The target is an AraC-type DNA-binding protein from Actinomadura, or possibly one domain of it. The site is a loop between helices, where exposed hydrophobic side chains sit among acidic ones. The binder is a nanobody, numbered sequentially along its chain rather than by an antibody scheme. Every structure and binding effect described here is computed, not measured.

Target: MSTLADSSDRLLLVSAFERIEAWIEGRLHDPSLCPASIAAAHHISVRQLYRVFRPSGTTVARHIRARRLENCRRELADPLFGAEPIGAIANRWGMPDAAAFSRAFRAAYGQTPTAYRARTAGIRRGG

Starting nanobody: QVQLQESGGGLVQPGGSLRLSCAASGTDLSRYPNGWYRQAPGKERELVASITSSGGTLYAESVEGRFTISRDNVKNTLYLQMNSLKPEDTAMYYCRDGLTGSWGQGTQVTVSS

Co-folded model of the target and the binder:
Amino acid sequence: MSTLADSSDRLLLVSAFERIEAWIEGRLHDPSLCPASIAAAHHISVRQLYRVFRPSGTTVARHIRARRLENCRRELADPLFGAEPIGAIANRWGMPDAAAFSRAFRAAYGQTPTAYRARTAGIRRGG
Amino acid sequence: QVQLQESGGGLVQPGGSLRLSCAASGTDLSRYPNGWYRQAPGKERELVASITSSGGTLYAESVEGRFTISRDNVKNTLYLQMNSLKPEDTAMYYCRDGLTGSWGQGTQVTVSS
């Protein structure tokens, strides 16, 4: 059951979600990014931060992990990045632990980062 | 605001050389892979060469051994040295910034006798 107050509150949550999501996207490089630091940066409680993310069907922590992995996936598929070490790509997106990155990438996409790049990038390395 | 300005193109005879430059502002070419692409009339834009933040390079087979990509981090400028040019190298050449995905406006290279 929805009231006018609930509808207004939902609109405010959508606006806050967009603002916080954009803020997070610009800081994915920072491995210390966490619900507590995000909440502090936006002057809200952790409870309110979870409330902001509730309509999206995810938690802020799961959102961060998914965004980091998708950015890594995009770069692995782009031939421009073909000569870049996979560890450098992962580290740039806040995932400096190579073993953890490989496991998370495989869990998300069904294959290792190395196999994914070999299948999708398709250009020979120089140098 | 990112701007990429290519220069150094021109008309050259087969076997000649050209050096392309891509001066960048509003981005830092040292942080991400950058590259040179080319597009001949009626064809798709293709990667010619790339260079990573650590200096690793990648070349298309058609240009390997003849072209050299480099970057001057102080001048924030990407270069493509093109030697032993062939008529099939005729194309519009573009630089691409890996951080933003931005393209320059291009510089024409024409190899003709």

In the starting model, the nanobody's P33 lies against target residues L80, F81 and E84, while its R96 forms a salt bridge with the target's D78. Its L47, L58 and E61 reach the target's C-terminal tail. This design is the first baseline, and each mutant is made from the baseline and compared with it.

The first mutant, S50→G with S53→T, ranks worse. In CDR2, S50 rests on the target's L80, and glycine, with no side chain, keeps little of that contact. Position 53 only grazes the target's E84 either way. The binder's L58 gains contact with the target's A83, apparently too little to compensate.

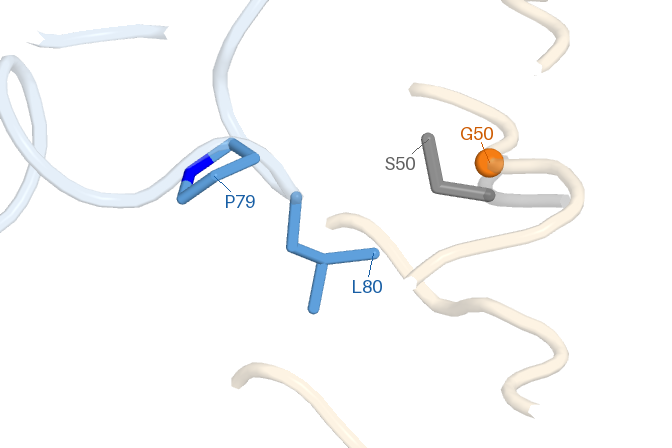
S50→G near target P79 and L80, with the old side chain gray, the new one orange and target residues blue. These views use one predicted model apiece and draw its polar contacts as dashes; only those that persist from model to model count as bonds in the text.

P33→A with L58→Y is far inferior by the score. Alanine in CDR1 still meets the target's L80 and F81 but no longer reaches E84. Tyrosine in CDR2 keeps the target's I123 and gives up G82 and R125. The binder's E61 also loses its salt bridge to target R124, and a new hydrogen bond from S50 to the target's L80 backbone does not rescue the pair.

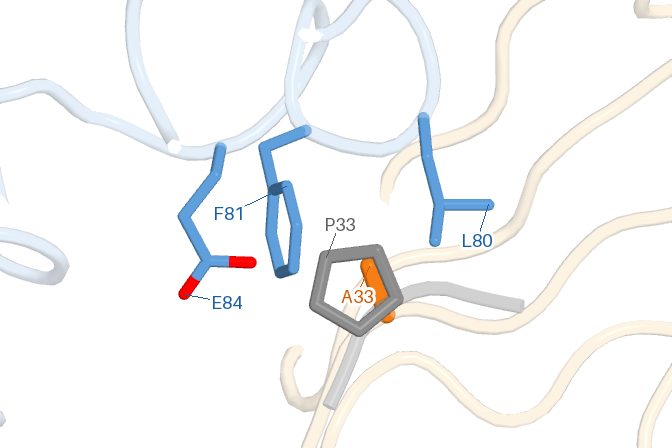
P33→A beside target L80, F81 and E84.

Combining S50→W and R96→Y is predicted to weaken binding greatly. The mutant cannot be placed on the target with confidence. Both original residues touch the target's L80, so tryptophan may crowd it, while tyrosine in CDR3 removes the positive charge that pairs with the target's D78.

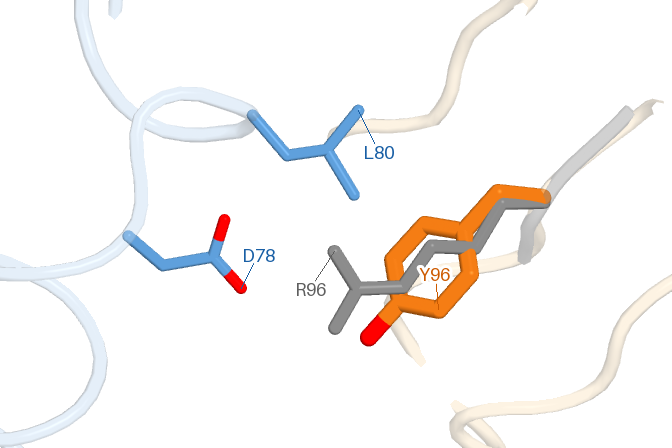
R96→Y laid onto the baseline pose, near target D78 and L80.

Y32→S with L58→F ranks better and becomes the baseline. Serine gives up most of the tyrosine's contact with target F81 and R92, and phenylalanine rests on target A83 instead of G82, I123 and R125. The nanobody shifts, losing the E61 salt bridge, and its S53 now hydrogen-bonds to the target's E84, both directly and through the backbone. That polar anchoring may explain the gain, though neither substitution can be credited alone.

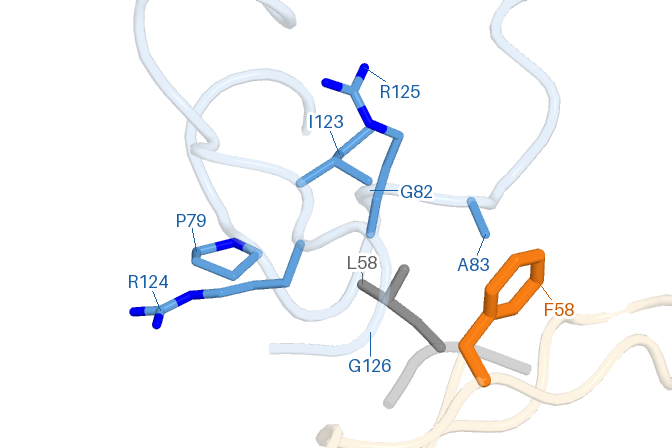
L58→F with target residues including G82, A83, I123 and R125.

The mutant carrying T52→G and S53→Y ranks far worse. No reliable pose emerges. Glycine removes the side chain resting on the target's A83, and tyrosine holds its hydroxyl much farther out than serine, probably too far to keep the same bonding to the target's E84.

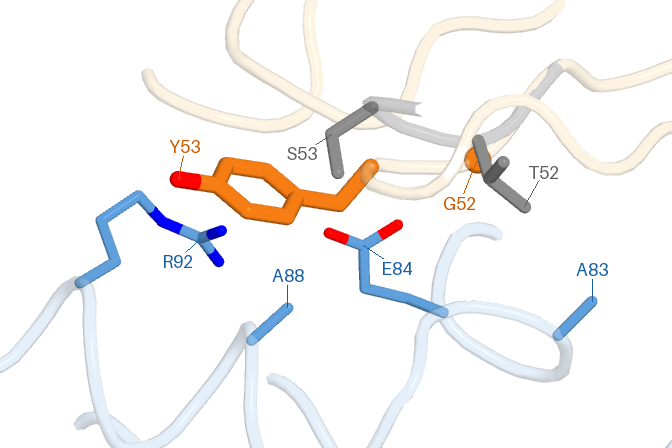
T52→G and S53→Y laid onto the baseline pose, near target A83, E84, A88 and R92.

With G35→R and F58→W, binding is predicted to weaken sharply. The model finds no convincing placement. G35, at the end of CDR1, just brushes the target's L80, and a long, charged side chain may have no room there. Tryptophan also adds bulk where phenylalanine meets the target's A83.

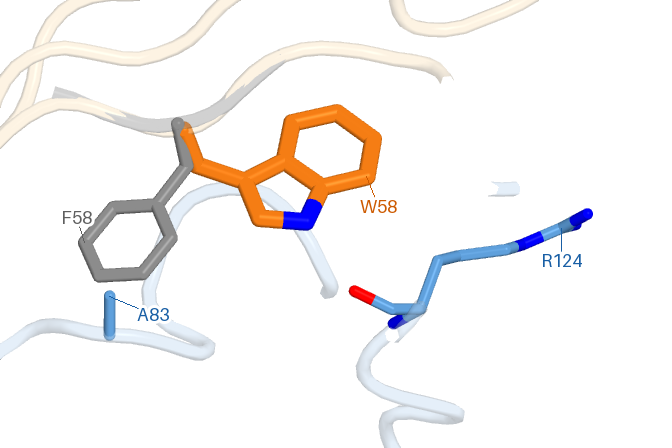
F58→W laid onto the baseline pose, with target A83 and R124.

P33→A together with N34→L is much inferior by the score. Alanine again loses the target's E84, while leucine, like asparagine, hardly touches the target's L80. The nanobody moves: framework L47 leaves target P79 and L80, and S53 loses its backbone hydrogen bond. Proline's rigid ring may help hold CDR1 in a shape that seats the rest.

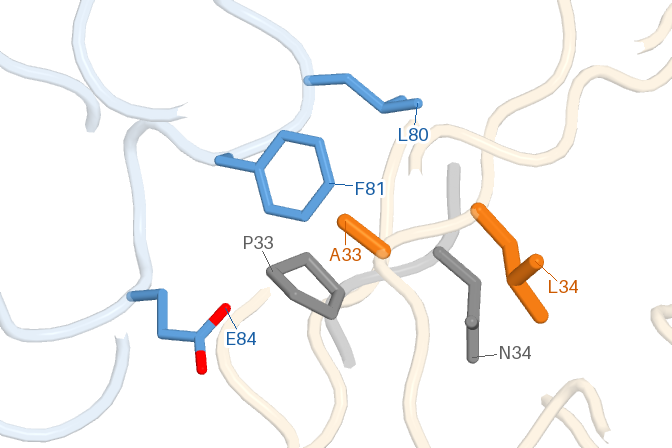
P33→A and N34→L beside target L80, F81 and E84.

S32→N with N34→E ranks worse. Both positions are marginal contacts: 32 now skims only the target's R92, no longer F81, and 34 still skims the target's L80. Between them, however, the binder's P33 loses its packing against L80, suggesting that its neighbours help position it.

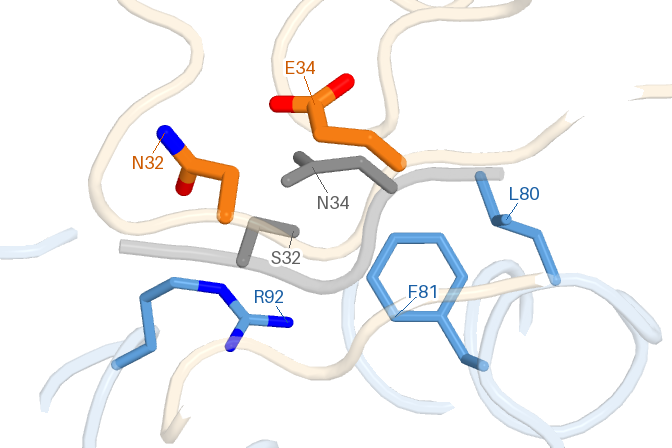
S32→N and N34→E near target L80, F81 and R92.

Introducing P33→R and G35→M is predicted to weaken binding severely. The complex has no dependable pose. Proline fits compactly against the target's L80, F81 and E84, and two long side chains probably overfill this region, even though arginine could in principle pair with the glutamate.

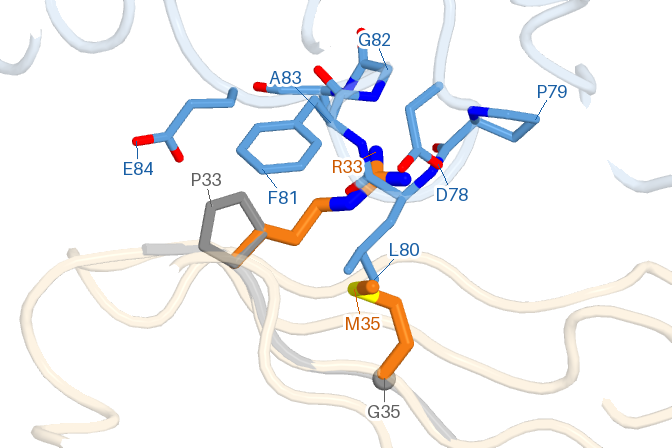
P33→R and G35→M laid onto the baseline pose, along the target loop from D78 to E84.

R31→E with G98→Y ranks far below the baseline. Its placement is uncertain. R31 in CDR1 has a backbone hydrogen bond with the target's R92, which glutamate need not break. G98 in CDR3 lies lightly against the target's E75, L80 and F81, where an aromatic ring may not fit.

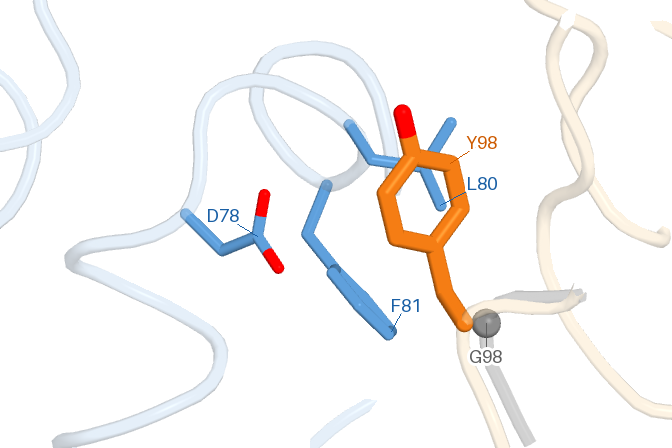
G98→Y laid onto the baseline pose, near target D78, L80 and F81.

F58→T with Y59→P is superior by the score, and both substitutions enter the baseline. Threonine only grazes the target's A83, on which phenylalanine rests, and position 59 has no consistent target contact before or after. The contacts do not explain the gain, but they show that an aromatic ring at 58 is dispensable.

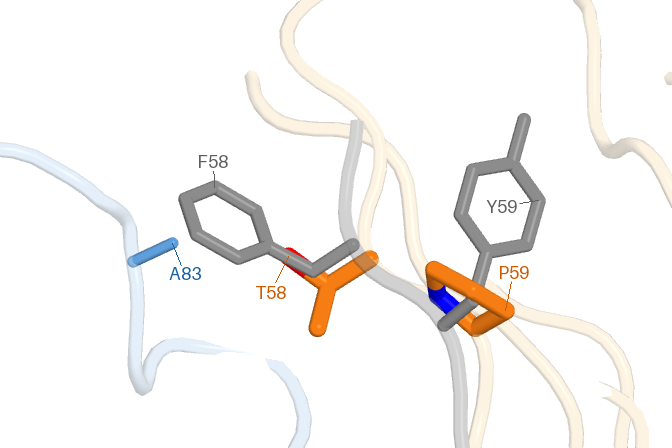
F58→T and Y59→P near target A83.

N34→D plus G35→A ranks much worse. Both positions remain at the fringe of the target's L80, but the binder's L47 loses its packing on that leucine. Even an added methyl group, or a new negative charge, may disturb how the nanobody closes around it.

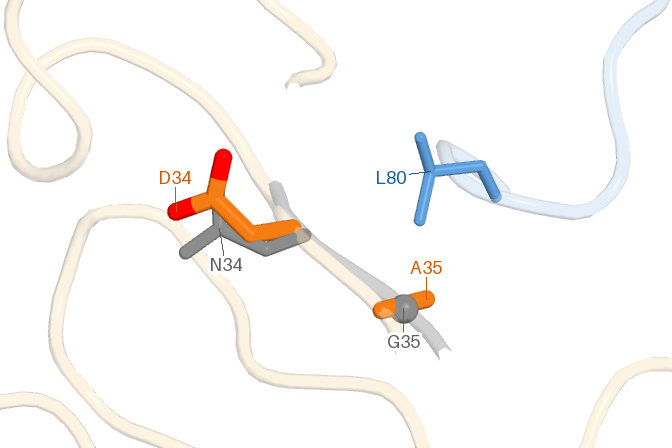
N34→D and G35→A near target L80.

For G35→Q with L99→F, the prediction is much weaker binding. No pose is trustworthy. Glutamine again adds bulk close to the target's L80. In CDR3, L99 lies against the target's R92, and a broader, stiffer ring may not reproduce that fit.

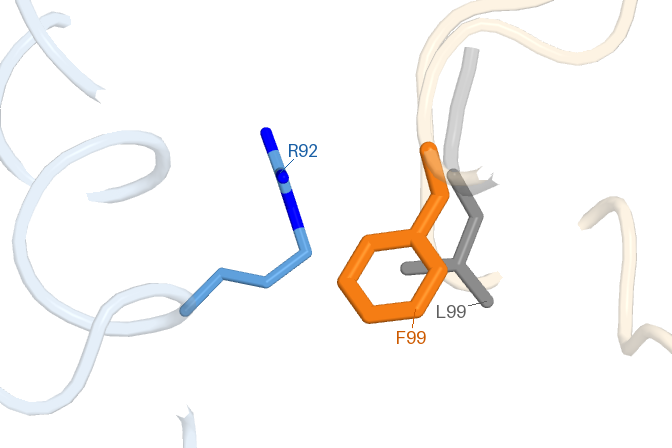
L99→F laid onto the baseline pose, beside target R92.

N34→H with T52→G is far inferior by the score. Histidine makes the same faint contact with the target's L80 as asparagine. Glycine gives up threonine's packing on the target's A83 for a slight touch of E84, which is the more visible loss.

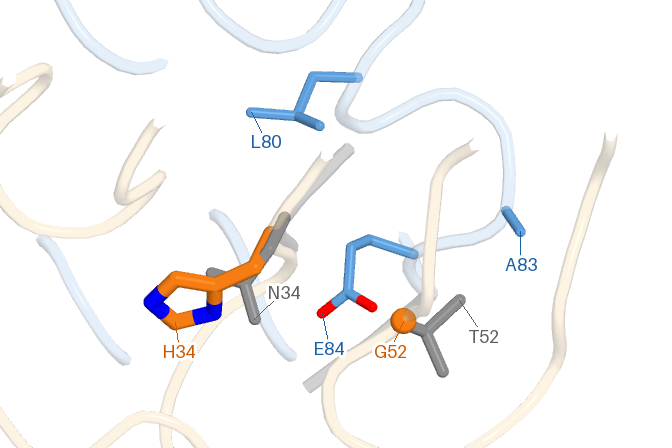
N34→H and T52→G with target L80, A83 and E84.

The pair S50→M and S53→N ranks far worse. The model cannot settle on a pose. In this baseline S50 only brushes the target's L80, yet that need not mean there is room for methionine. Asparagine can hydrogen-bond, but its different reach may not suit the target's E84.

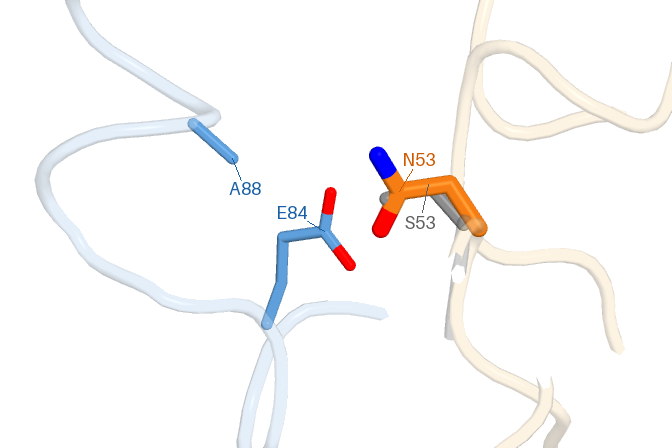
S53→N laid onto the baseline pose, near target E84 and A88.

P33→G with S50→L is predicted to weaken binding substantially. Again the placement is unreliable. Glycine removes both proline's rigidity and its surface against target L80, F81 and E84. Leucine suits L80 chemically, but like the other large residues tried at 50, it may be too bulky.

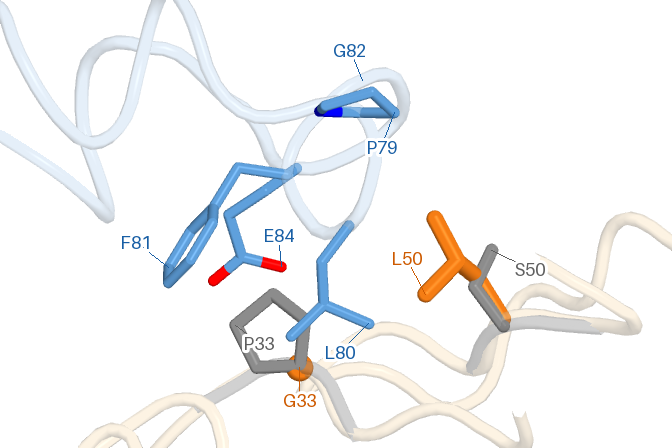
P33→G and S50→L laid onto the baseline pose, near target P79, L80, F81 and E84.

R96→Y with L99→D proves far inferior by the score. Tyrosine keeps contact with the target's L80 but cannot form the salt bridge to D78. Aspartate, despite its complementary charge, scarcely reaches the target's R92, against which leucine packs. The pose shifts, plausibly because both CDR3 holds are loosened.

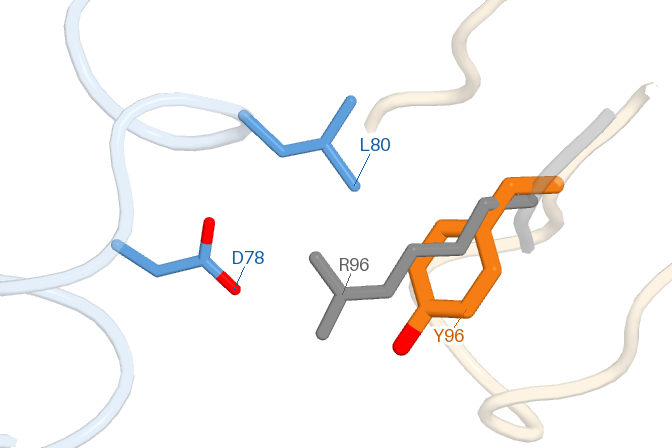
R96→Y beside target D78 and L80.

T52→G with G98→S ranks much worse. It yields no credible pose. The side chain that meets the target's A83 is removed once more, and even serine may crowd the approach to target E75, L80 and F81, or restrict the CDR3 backbone.

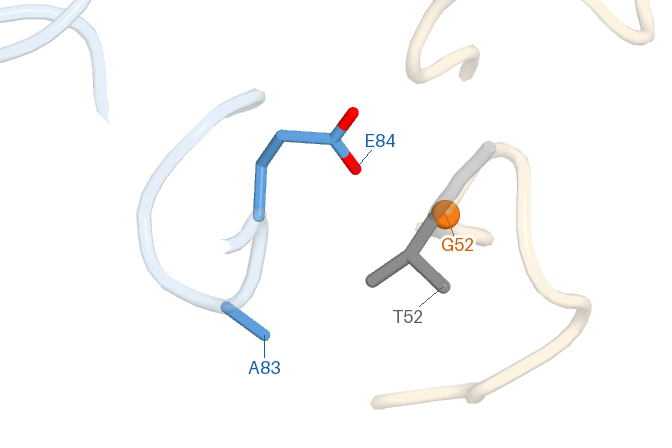
T52→G laid onto the baseline pose, near target A83 and E84.

The best design overall is the baseline reached with F58→T and Y59→P. It ranks better than the start, has a confidently predicted interface, and differs from the start by Y32→S, L58→T and Y59→P.

Final nanobody: QVQLQESGGGLVQPGGSLRLSCAASGTDLSRSPNGWYRQAPGKERELVASITSSGGTTPAESVEGRFTISRDNVKNTLYLQMNSLKPEDTAMYYCRDGLTGSWGQGTQVTVSS

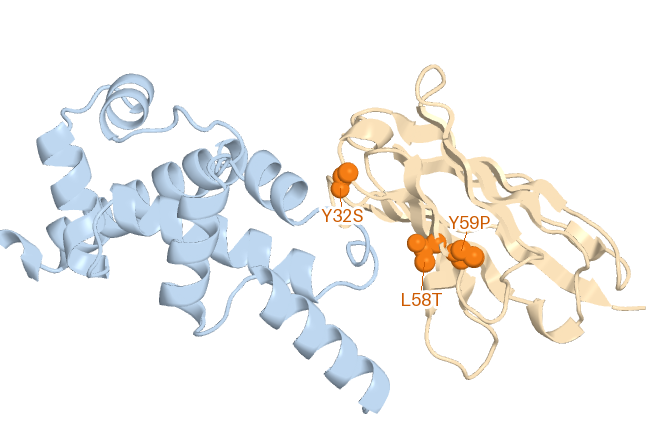
The final complex, with the target pale blue, the binder pale orange and side chains that differ from the start as orange spheres.

The predictions favor a binder that fits closely around the target's loop from D78 to E84, centred on L80. Since substitutions came in pairs, preferences at single positions are inferences. The nanobody's compact P33 covers target L80, F81 and E84, and its hydrophobic L47 meets target P79 and L80. Its positively charged R96 pairs with target D78 while touching L80. In CDR2, T52 supplies a short, branched side chain against target A83, and S53 a small hydroxyl for target E84. In CDR3, L99 offers an aliphatic surface to target R92.

On the binder, the predictions also favor keeping glycine at 35 and 98, serine at 50 and asparagine at 34, although these barely contact the target. Avoid adding bulk around the target's L80, replacing the binder's P33, trimming its T52 to glycine or removing the charge of its R96. Aromatic residues at binder positions 32, 58 and 59 are not required, and neither is the starting salt bridge to the target's tail.